# Fitting a minibinder to an XRE family regulator

How does a small helical protein grip a surface where greasy side chains lie next to charged ones? It has to bury the former without stranding the latter away from water or a partner. That is the problem posed by this site on an XRE family transcriptional regulator from Pseudonocardiaceae. All structures and binding outcomes here are computed, and none is an experimental measurement.

The target, possibly one domain of the protein: MGDIEPTHVDLLISKYANGRSIAEIERENGLTAGALGHHLKPSQRGGAPKFEVLMRFVAALDAPLREVSSAFFADAGAAMDGGEPLPPRAVRLTEQYLGLDPTRRRIADRMIQALVDDQTAETR

The starting 92-residue binder: SRSRRRRDRRRRQDRLLRRIARIRREVLELSDDNISEKTREKLLEAVDILEEYLIRLIRQDNPKYRYRINWLEDWAEYLEDILKKLRRARRR

Predicted starting complex, target first:
């Protein structure tokens, strides 16, 4: 399905799950089946979950509250800067870029600029 | 009306700001007998994040996002419930 994009919460889980499935994380933390997974269903993402649920993800993933809350709010369409949230892939790309040392960042900058130039030349 | 809805929104925001300030004060005033320093730091972090989100919501002042305050009020209520439990568990 070429139109399935990872959500912000999907990327959060990918970052902190360390290869475990949600079901494995639920079991390891003594949670009933679905205690986390229910809130990951597309039908449940139209709003942010209650704070108690956010804290459940914090504890189960051992993830910072700021990252957990930000992911859920962004997926609910609630960007806290007054605009539409960045696509999840853009967030991941930014994190990858900031993880590079200065030498590699300069290389990445040149690579991105080359792609932009190539795209511009193609529209002539 | 649009004017009434804006006044109601601002009153609700102001109440939540005062509520957050009270929660912060209560976290700081809890005795070390009731709360570990690590737990106090975690609660203060949660209060800080809640306040940051509310301040941004106020600055946005966009009626399209008016329902976001429901999420922040739920957050405040949960923090208050935690504080209530910590006070009741107070023992030497």
């Amino acid at each position: 399905m070429g139109d399935i994009e990872p959500t912000h919460v999907d990327l959060l889980i990918s970052k902190y799950a360390n290869g475990r499935s949600i079901a494995e994380i639920e079991r390891e933390n003594g949670l009933t089946a679905g205690a986390l997974g229910h809130h990951l269903k597309p039908s449940q993402r139209g709003g942010a979950p209650k704070f108690e649920v956010l804290m459940r993800f914090v504890a189960a993933l051992d993830a910072p509250l700021r990252e957990v809350s930000s992911a859920f709010f962004a997926d609910a369409g609630a960007a806290m800067d007054g605009g539409e949230p960045l696509p999840p892939r853009a967030v991941r790309l930014t994190e990858q870029y900031l993880g590079l040392d200065p030498t590699r960042r300069r290389i990445a900058d040149r690579m991105i600029q080359a792609l932009v130039d190539d795209q511009t030349a193609e529209t002539r | 009306s649009r004017s009434r809805r804006r006044r109601d929104r601002r009153r609700r925001q102001d109440r939540l700001l005062r509520r957050i300030a009270r929660i912060r004060r209560e976290v700081l005033e809890l005795s070390d007998d009731n709360i570990s320093e690590k737990t106090r730091e975690k609660l203060l972090e949660a209060v800080d994040i809640l306040e940051e989100y509310l301040i941004r919501l106020i600055r946005q002042d966009n009626p399209k996002y008016r329902y976001r305050i429901n999420w922040l009020e739920d957050w405040a209520e949960y923090l208050e419930d935690i504080l209530k439990k910590l006070r009741r568990a107070r023992r030497r």

The binder's second and third helices face the target. Each trial makes substitutions in the best design so far and is compared with it.

## R4→E, W71→I and W75→F

What if two tryptophans in helix 3 shrink while a charge in helix 1 reverses? Predicted affinity is much lower. R4 has no lasting target contact, but W71 lies against target A48, F73 and A76, and W75 against target F51, L54, L65 and F73. The variant has no reliable placement. Lost hydrophobic packing is a plausible cause, though no single substitution can be blamed.

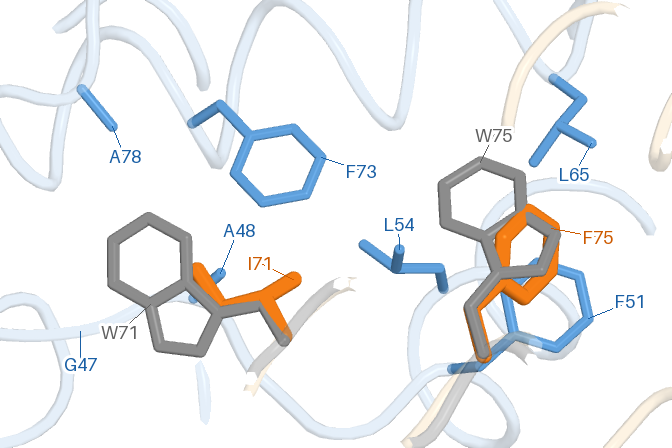
W71→I and W75→F overlaid on the earlier pose near target A48, F51 and F73, with old side chains gray, new ones orange and target residues blue. The close-ups each come from a single predicted structure, whose polar contacts are dashed; a bond that most other predictions lack is treated as absent in the text.

## L72→Y

Can helix 3 use a ring at position 72? The calculation disfavors it. L72 makes no consistent contact with the target, and the tyrosine variant's binding mode is uncertain, so contacts offer no explanation.

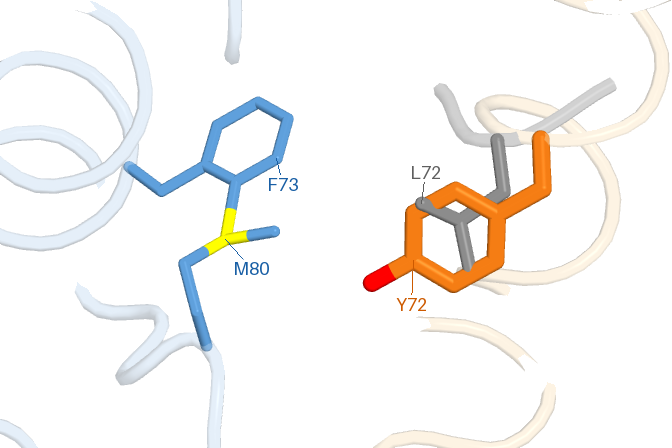
L72→Y beside target F73 and M80.

## R56→Y

Does tyrosine suit the helix 2 position where arginine leans on target M80? This variant is expected to be a weaker binder. Rings often pack well against methionine, but no dependable pose emerges here, and the cause remains open.

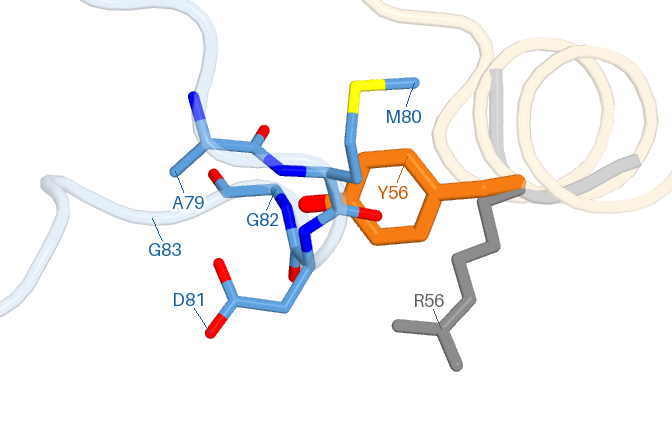
R56→Y on the earlier pose, near target M80 and D81.

## I49→Q, Q60→L and R68→H

What comes of changing polarity across helices 2 and 3? Predicted affinity falls. I49 rests on target L65 and R66, while Q60 and R68 hydrogen-bond to the target backbone between G77 and M80. Leucine's side chain cannot make such bonds, and histidine has less reach than arginine. Any of the substitutions may contribute, and the new contacts are unresolved.

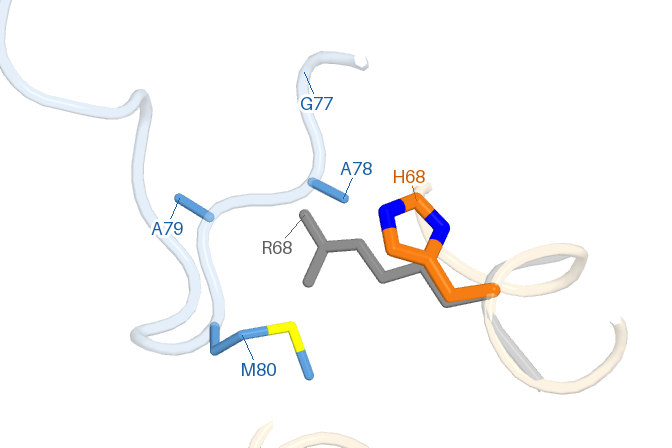
R68→H on the earlier pose, beside target G77 through M80.

## Y53→N

Can a small amide stand in for this helix 2 tyrosine? The calculation strongly disfavors the exchange. Y53 hydrogen-bonds to target S69 and covers target F73 and M80, whereas the variant finds no settled position. Asparagine is probably too polar for that greasy patch.

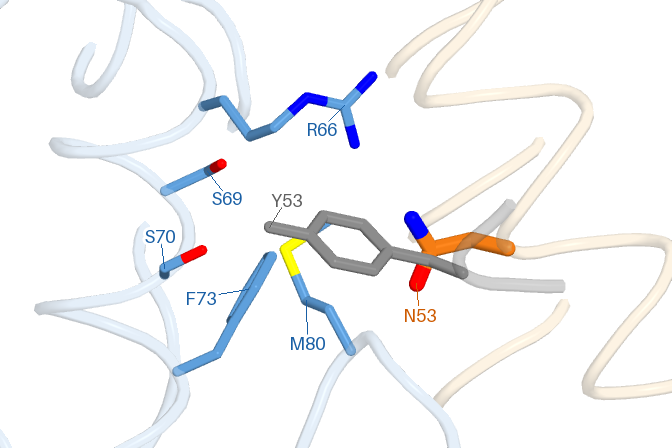
Y53→N with target S69, F73 and M80.

## Y65→H, W71→T and D74→E

How does the binder fare with a smaller loop ring and, in helix 3, a threonine and a longer acid? It is expected to bind more weakly. Y65 touches target G82, W71 covers target A48 and F73, and D74 pairs with target K50 and hydrogen-bonds to the target's F51 backbone. Threonine offers little hydrophobic surface and glutamate moves the charge, but without a trustworthy pose the effects cannot be separated.

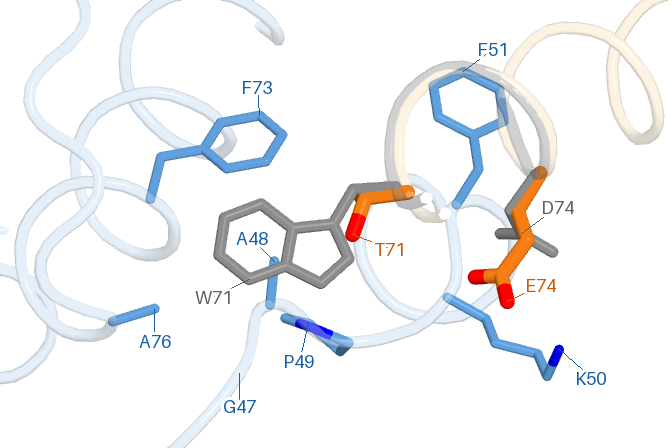
W71→T and D74→E on the earlier pose, near target A48, K50, F51 and F73.

## Y78→M

Will a flexible hydrophobic chain serve where a helix 3 tyrosine meets target F51 and E52? Predicted affinity is lower. The variant cannot be placed with confidence. Methionine may give up the ring's packing while bringing no polar interaction in return.

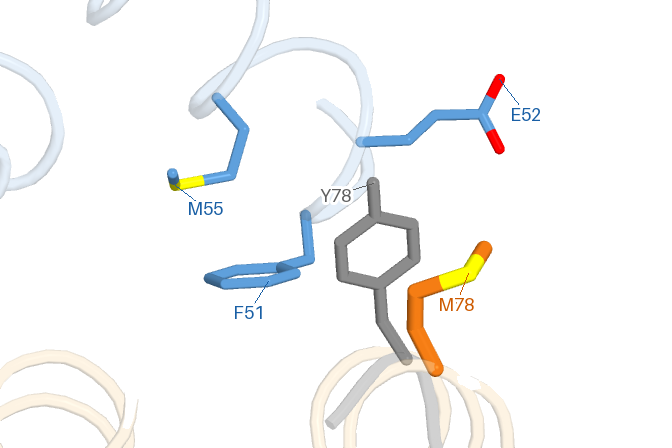
Y78→M near target F51, E52 and M55.

## I49→V, Y65→R and W75→R

Suppose I49 is trimmed and two aromatics become arginines? The result is expected to be a far weaker binder, with no clear docking arrangement. Valine has less surface to offer target L65, and the loop loses its ring beside target G82. A charge replacing W75 among target F51, L54 and F73 looks especially costly, although this trial does not isolate it.

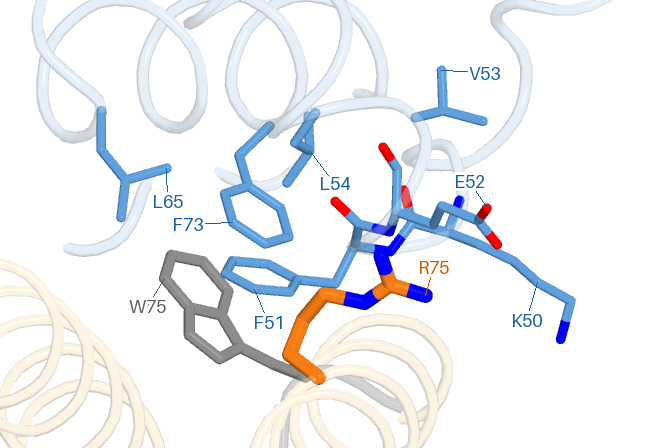
W75→R on the earlier pose, among target F51, L54, L65 and F73.

## Y53→L, R56→Y and W71→I

What happens when two large rings become aliphatic and position 56 gains a ring? The calculation favors the combination, and it becomes the best design so far.

The binder shifts on the target. L53 keeps contact with target F73 but gives up the tyrosine's hydrogen bond to target S69. Y56 has no persistent contact, and I71 sits on target A48 and F73. Elsewhere, L72 reaches target F73 and W75 gains a hydrogen bond to the target's P49 backbone, while R68 leaves target A78 and D74 loses its salt bridge to target K50.

Smaller hydrophobic side chains may let the helices settle differently around target F73, but the credit belongs to the set. R56→Y and W71→I both appear in earlier disfavored variants, so context evidently matters.

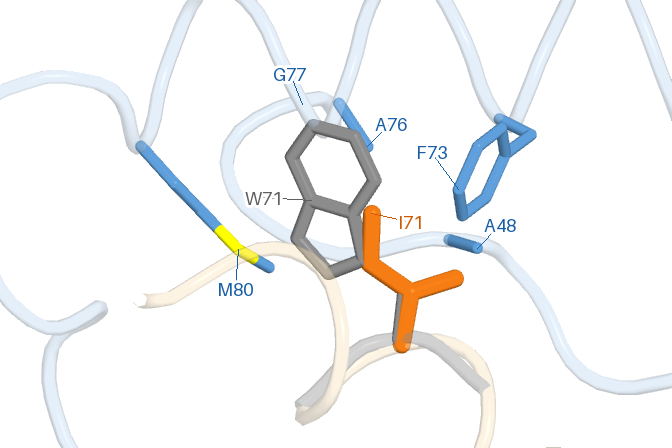
W71→I with the old binder overlaid on the new pose, near target A48, F73 and A76.

## L72→Y

Now that L72 touches target F73, does a ring suit it? Predicted affinity drops sharply, and the pose becomes uncertain. Tyrosine is disfavored in both backgrounds, which suggests that this position lacks room for it.

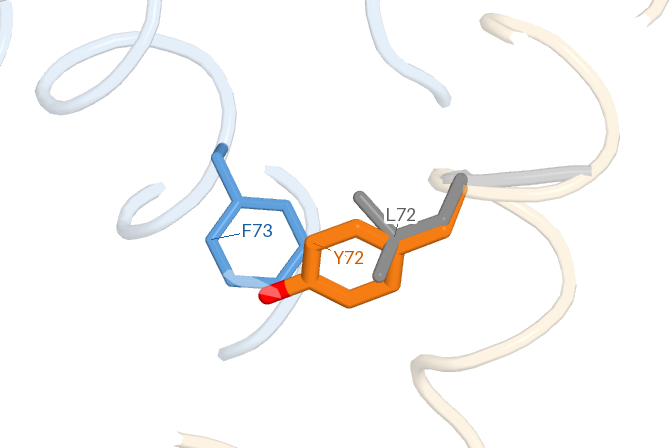
L72→Y on the earlier pose, next to target F73.

## W75→F

Is phenylalanine enough at position 75? On its own, this substitution is expected to give a much weaker binder. W75 nestles against target A48, F51, L54 and S69 and hydrogen-bonds to the target's P49 backbone. Phenylalanine is smaller and lacks the indole NH, so it probably loses both packing and that bond, though its placement is unresolved.

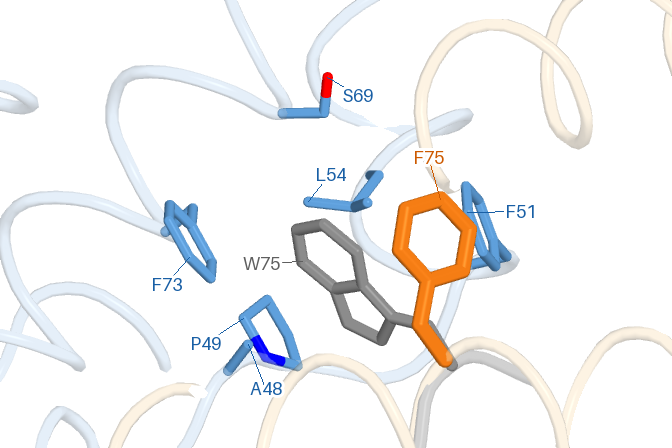
W75→F on the earlier pose, near target P49, F51, L54 and S69.

## Y67→F

Does the hydroxyl of Y67 in helix 3 matter? The calculation strongly disfavors removing it, and yields no reliable complex. Y67 lies against target M80, which phenylalanine could also do, so the contacts do not account for the loss.

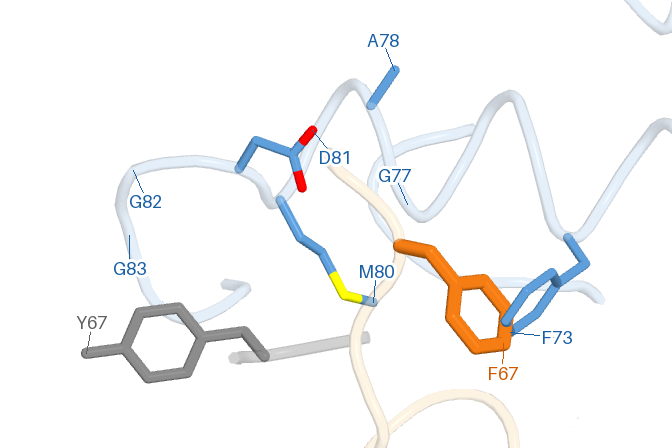
Y67→F on the earlier pose, near target M80 and D81.

## N62→H, L72→Y and I82→V

How does tyrosine at 72 fare alongside substitutions in the loop and later in helix 3? Predicted affinity is far lower, with no convincing pose. Neither N62 nor I82 holds a target contact, while L72 meets target F73. Since L72→Y alone is strongly disfavored, it could account for the result.

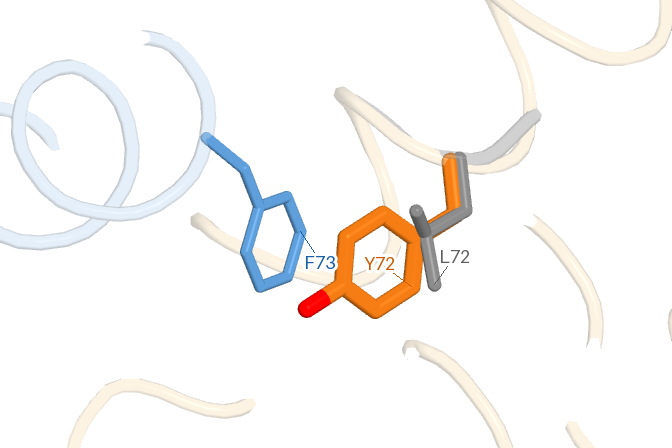
L72→Y on the earlier pose, facing target F73.

## K64→F, R68→I and I71→Q

What if two basic residues turn hydrophobic and an isoleucine turns polar? A much weaker binder is expected. K64 in the loop only grazes target D81, R68 lies along target F73, and I71 covers target A48 and F73. An amide may suit that nonpolar patch poorly, but the variant's contacts are unknown and the blame cannot be divided.

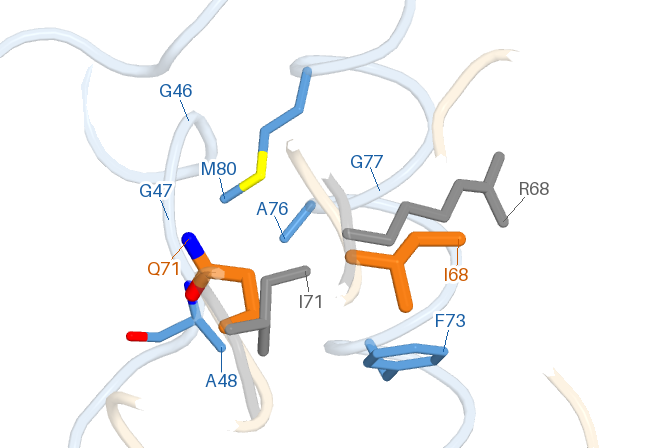
I71→Q and R68→I on the earlier pose, near target A48, F73 and G77.

## K42→N

Is a helix 2 lysine with no stable target contact free to change? The calculation strongly disfavors asparagine here and cannot settle on a pose. Contacts do not explain this. One possibility is that asparagine, a poor helix former, unsettles the binder itself.

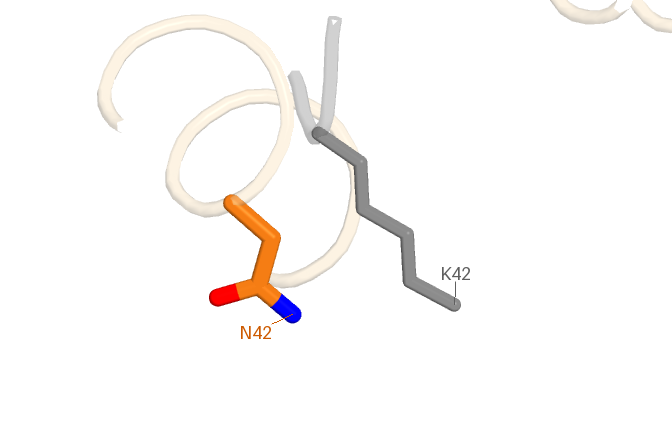
K42→N, with no target residue close enough to be drawn.

## E52→D, R68→F and L72→F

What about a shorter acid in helix 2 and two new rings in helix 3? Predicted affinity falls steeply. E52 forms a salt bridge with target R66, and R68 and L72 both touch target F73. Aspartate might fall short of its partner, or the rings might crowd each other. With no firm pose, both remain guesses.

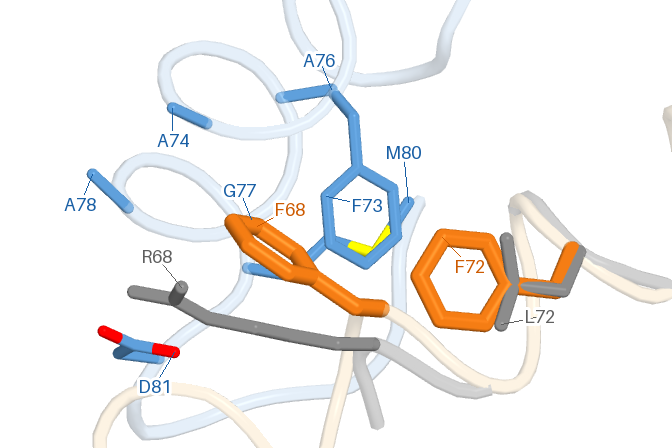
R68→F and L72→F on the earlier pose, near target F73, G77 and M80.

## Y78→D

Can a small acid replace the ring that rests on target F51? This variant is expected to be a much stronger binder, and it becomes the best design so far.

The pose shifts again. D78 still touches target F51, and it adds packing and a salt bridge with target K50 and a hydrogen bond to the target's F51 backbone. D74 plays this role in the starting design, one helical turn away. The gain probably comes from a carboxylate that satisfies both a positive charge and a backbone NH, which neither tyrosine nor methionine can do.

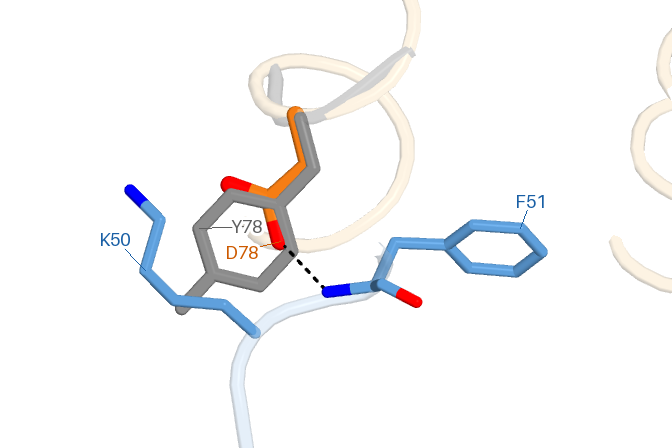
Y78→D with the old binder overlaid on the new pose, beside target K50 and F51.

## Y67→F, N70→S and I71→M

How do three modest substitutions in helix 3 add up? The calculation strongly disfavors them. The binder moves, and F67 extends from target M80 to target G46, A76 and G77. S70 loses the asparagine's contact with target M80, while M71 trades that same methionine for target F72. R68 gains target F73, but W75 slips off target A48 and F51. Displacing the tryptophan may outweigh the new packing, although Y67→F is also disfavored alone in the preceding background.

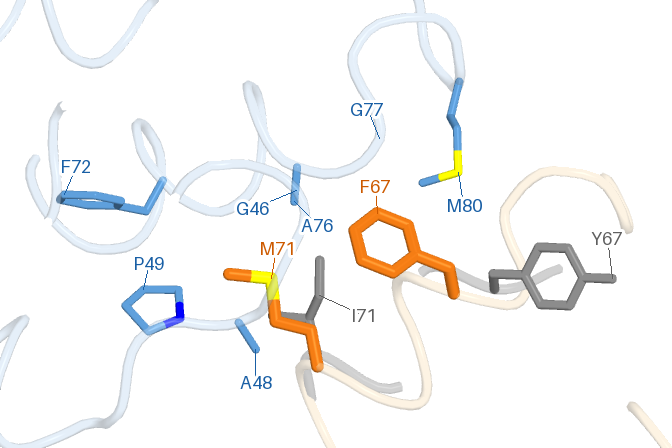
I71→M and Y67→F near target A48, F72, A76 and M80.

## N70→K

Does a long, charged side chain make a difference at position 70? Predicted affinity is essentially unchanged, so N70 stays. Lysine lies against target M80 just as asparagine does, and its charge apparently finds no partner.

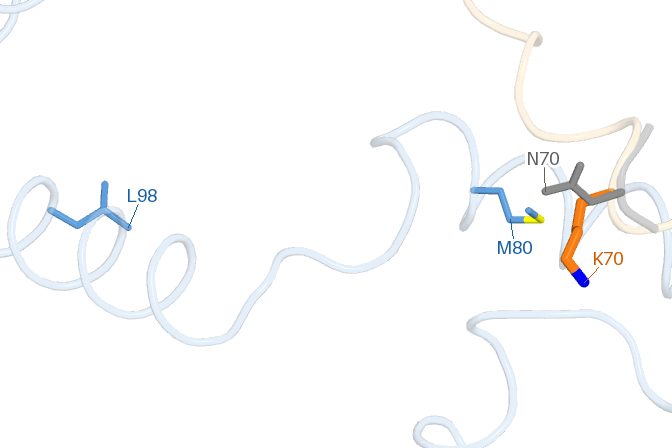
N70→K with target M80 and L98.

## The final design

The best design overall carries Y53→L, R56→Y, W71→I and Y78→D. Its predicted affinity is far higher than that of the start, and its interface is modelled with confidence.

Its sequence: SRSRRRRDRRRRQDRLLRRIARIRREVLELSDDNISEKTREKLLEAVDILEELLIYLIRQDNPKYRYRINILEDWAEDLEDILKKLRRARRR

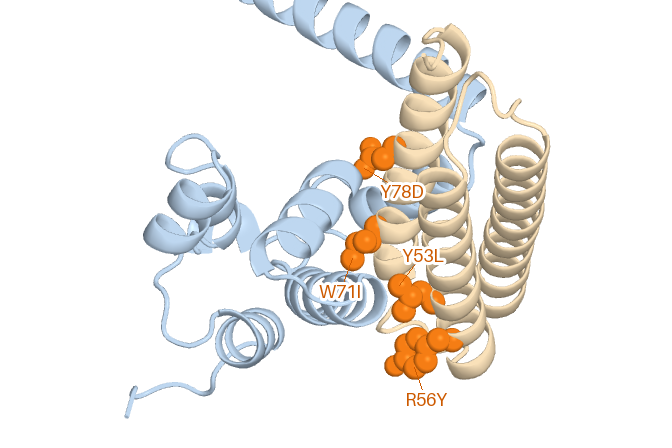
The final complex, with the target pale blue, the binder pale orange and side chains that differ from the start as orange spheres.

## What this target asks of a binder

The predictions favor a hydrophobic center with well-placed charges around it. Binder L53, L57, I71 and L72 gather on target F73, and moderate aliphatic side chains appear to suit this cluster. Position 75 calls for tryptophan, which packs against target F51, L54 and F73 and hydrogen-bonds to the target's P49 backbone. Binder I49 covers target L65, L79 meets target F51, and Y67 lies on target M80.

At the rim, the clearest preference is for aspartate at 78, facing target K50 and the F51 backbone. Binder E52 pairs with target R66 and binder R68 with target D81, though neither is tested alone. Position 70 accepts asparagine or lysine.

The calculations argue against rings at 72, polar residues at 53 or 71, and replacing W75, with some of that evidence coming only from combined substitutions. They also favor keeping Y67 and K42, which in the final pose touches target M55.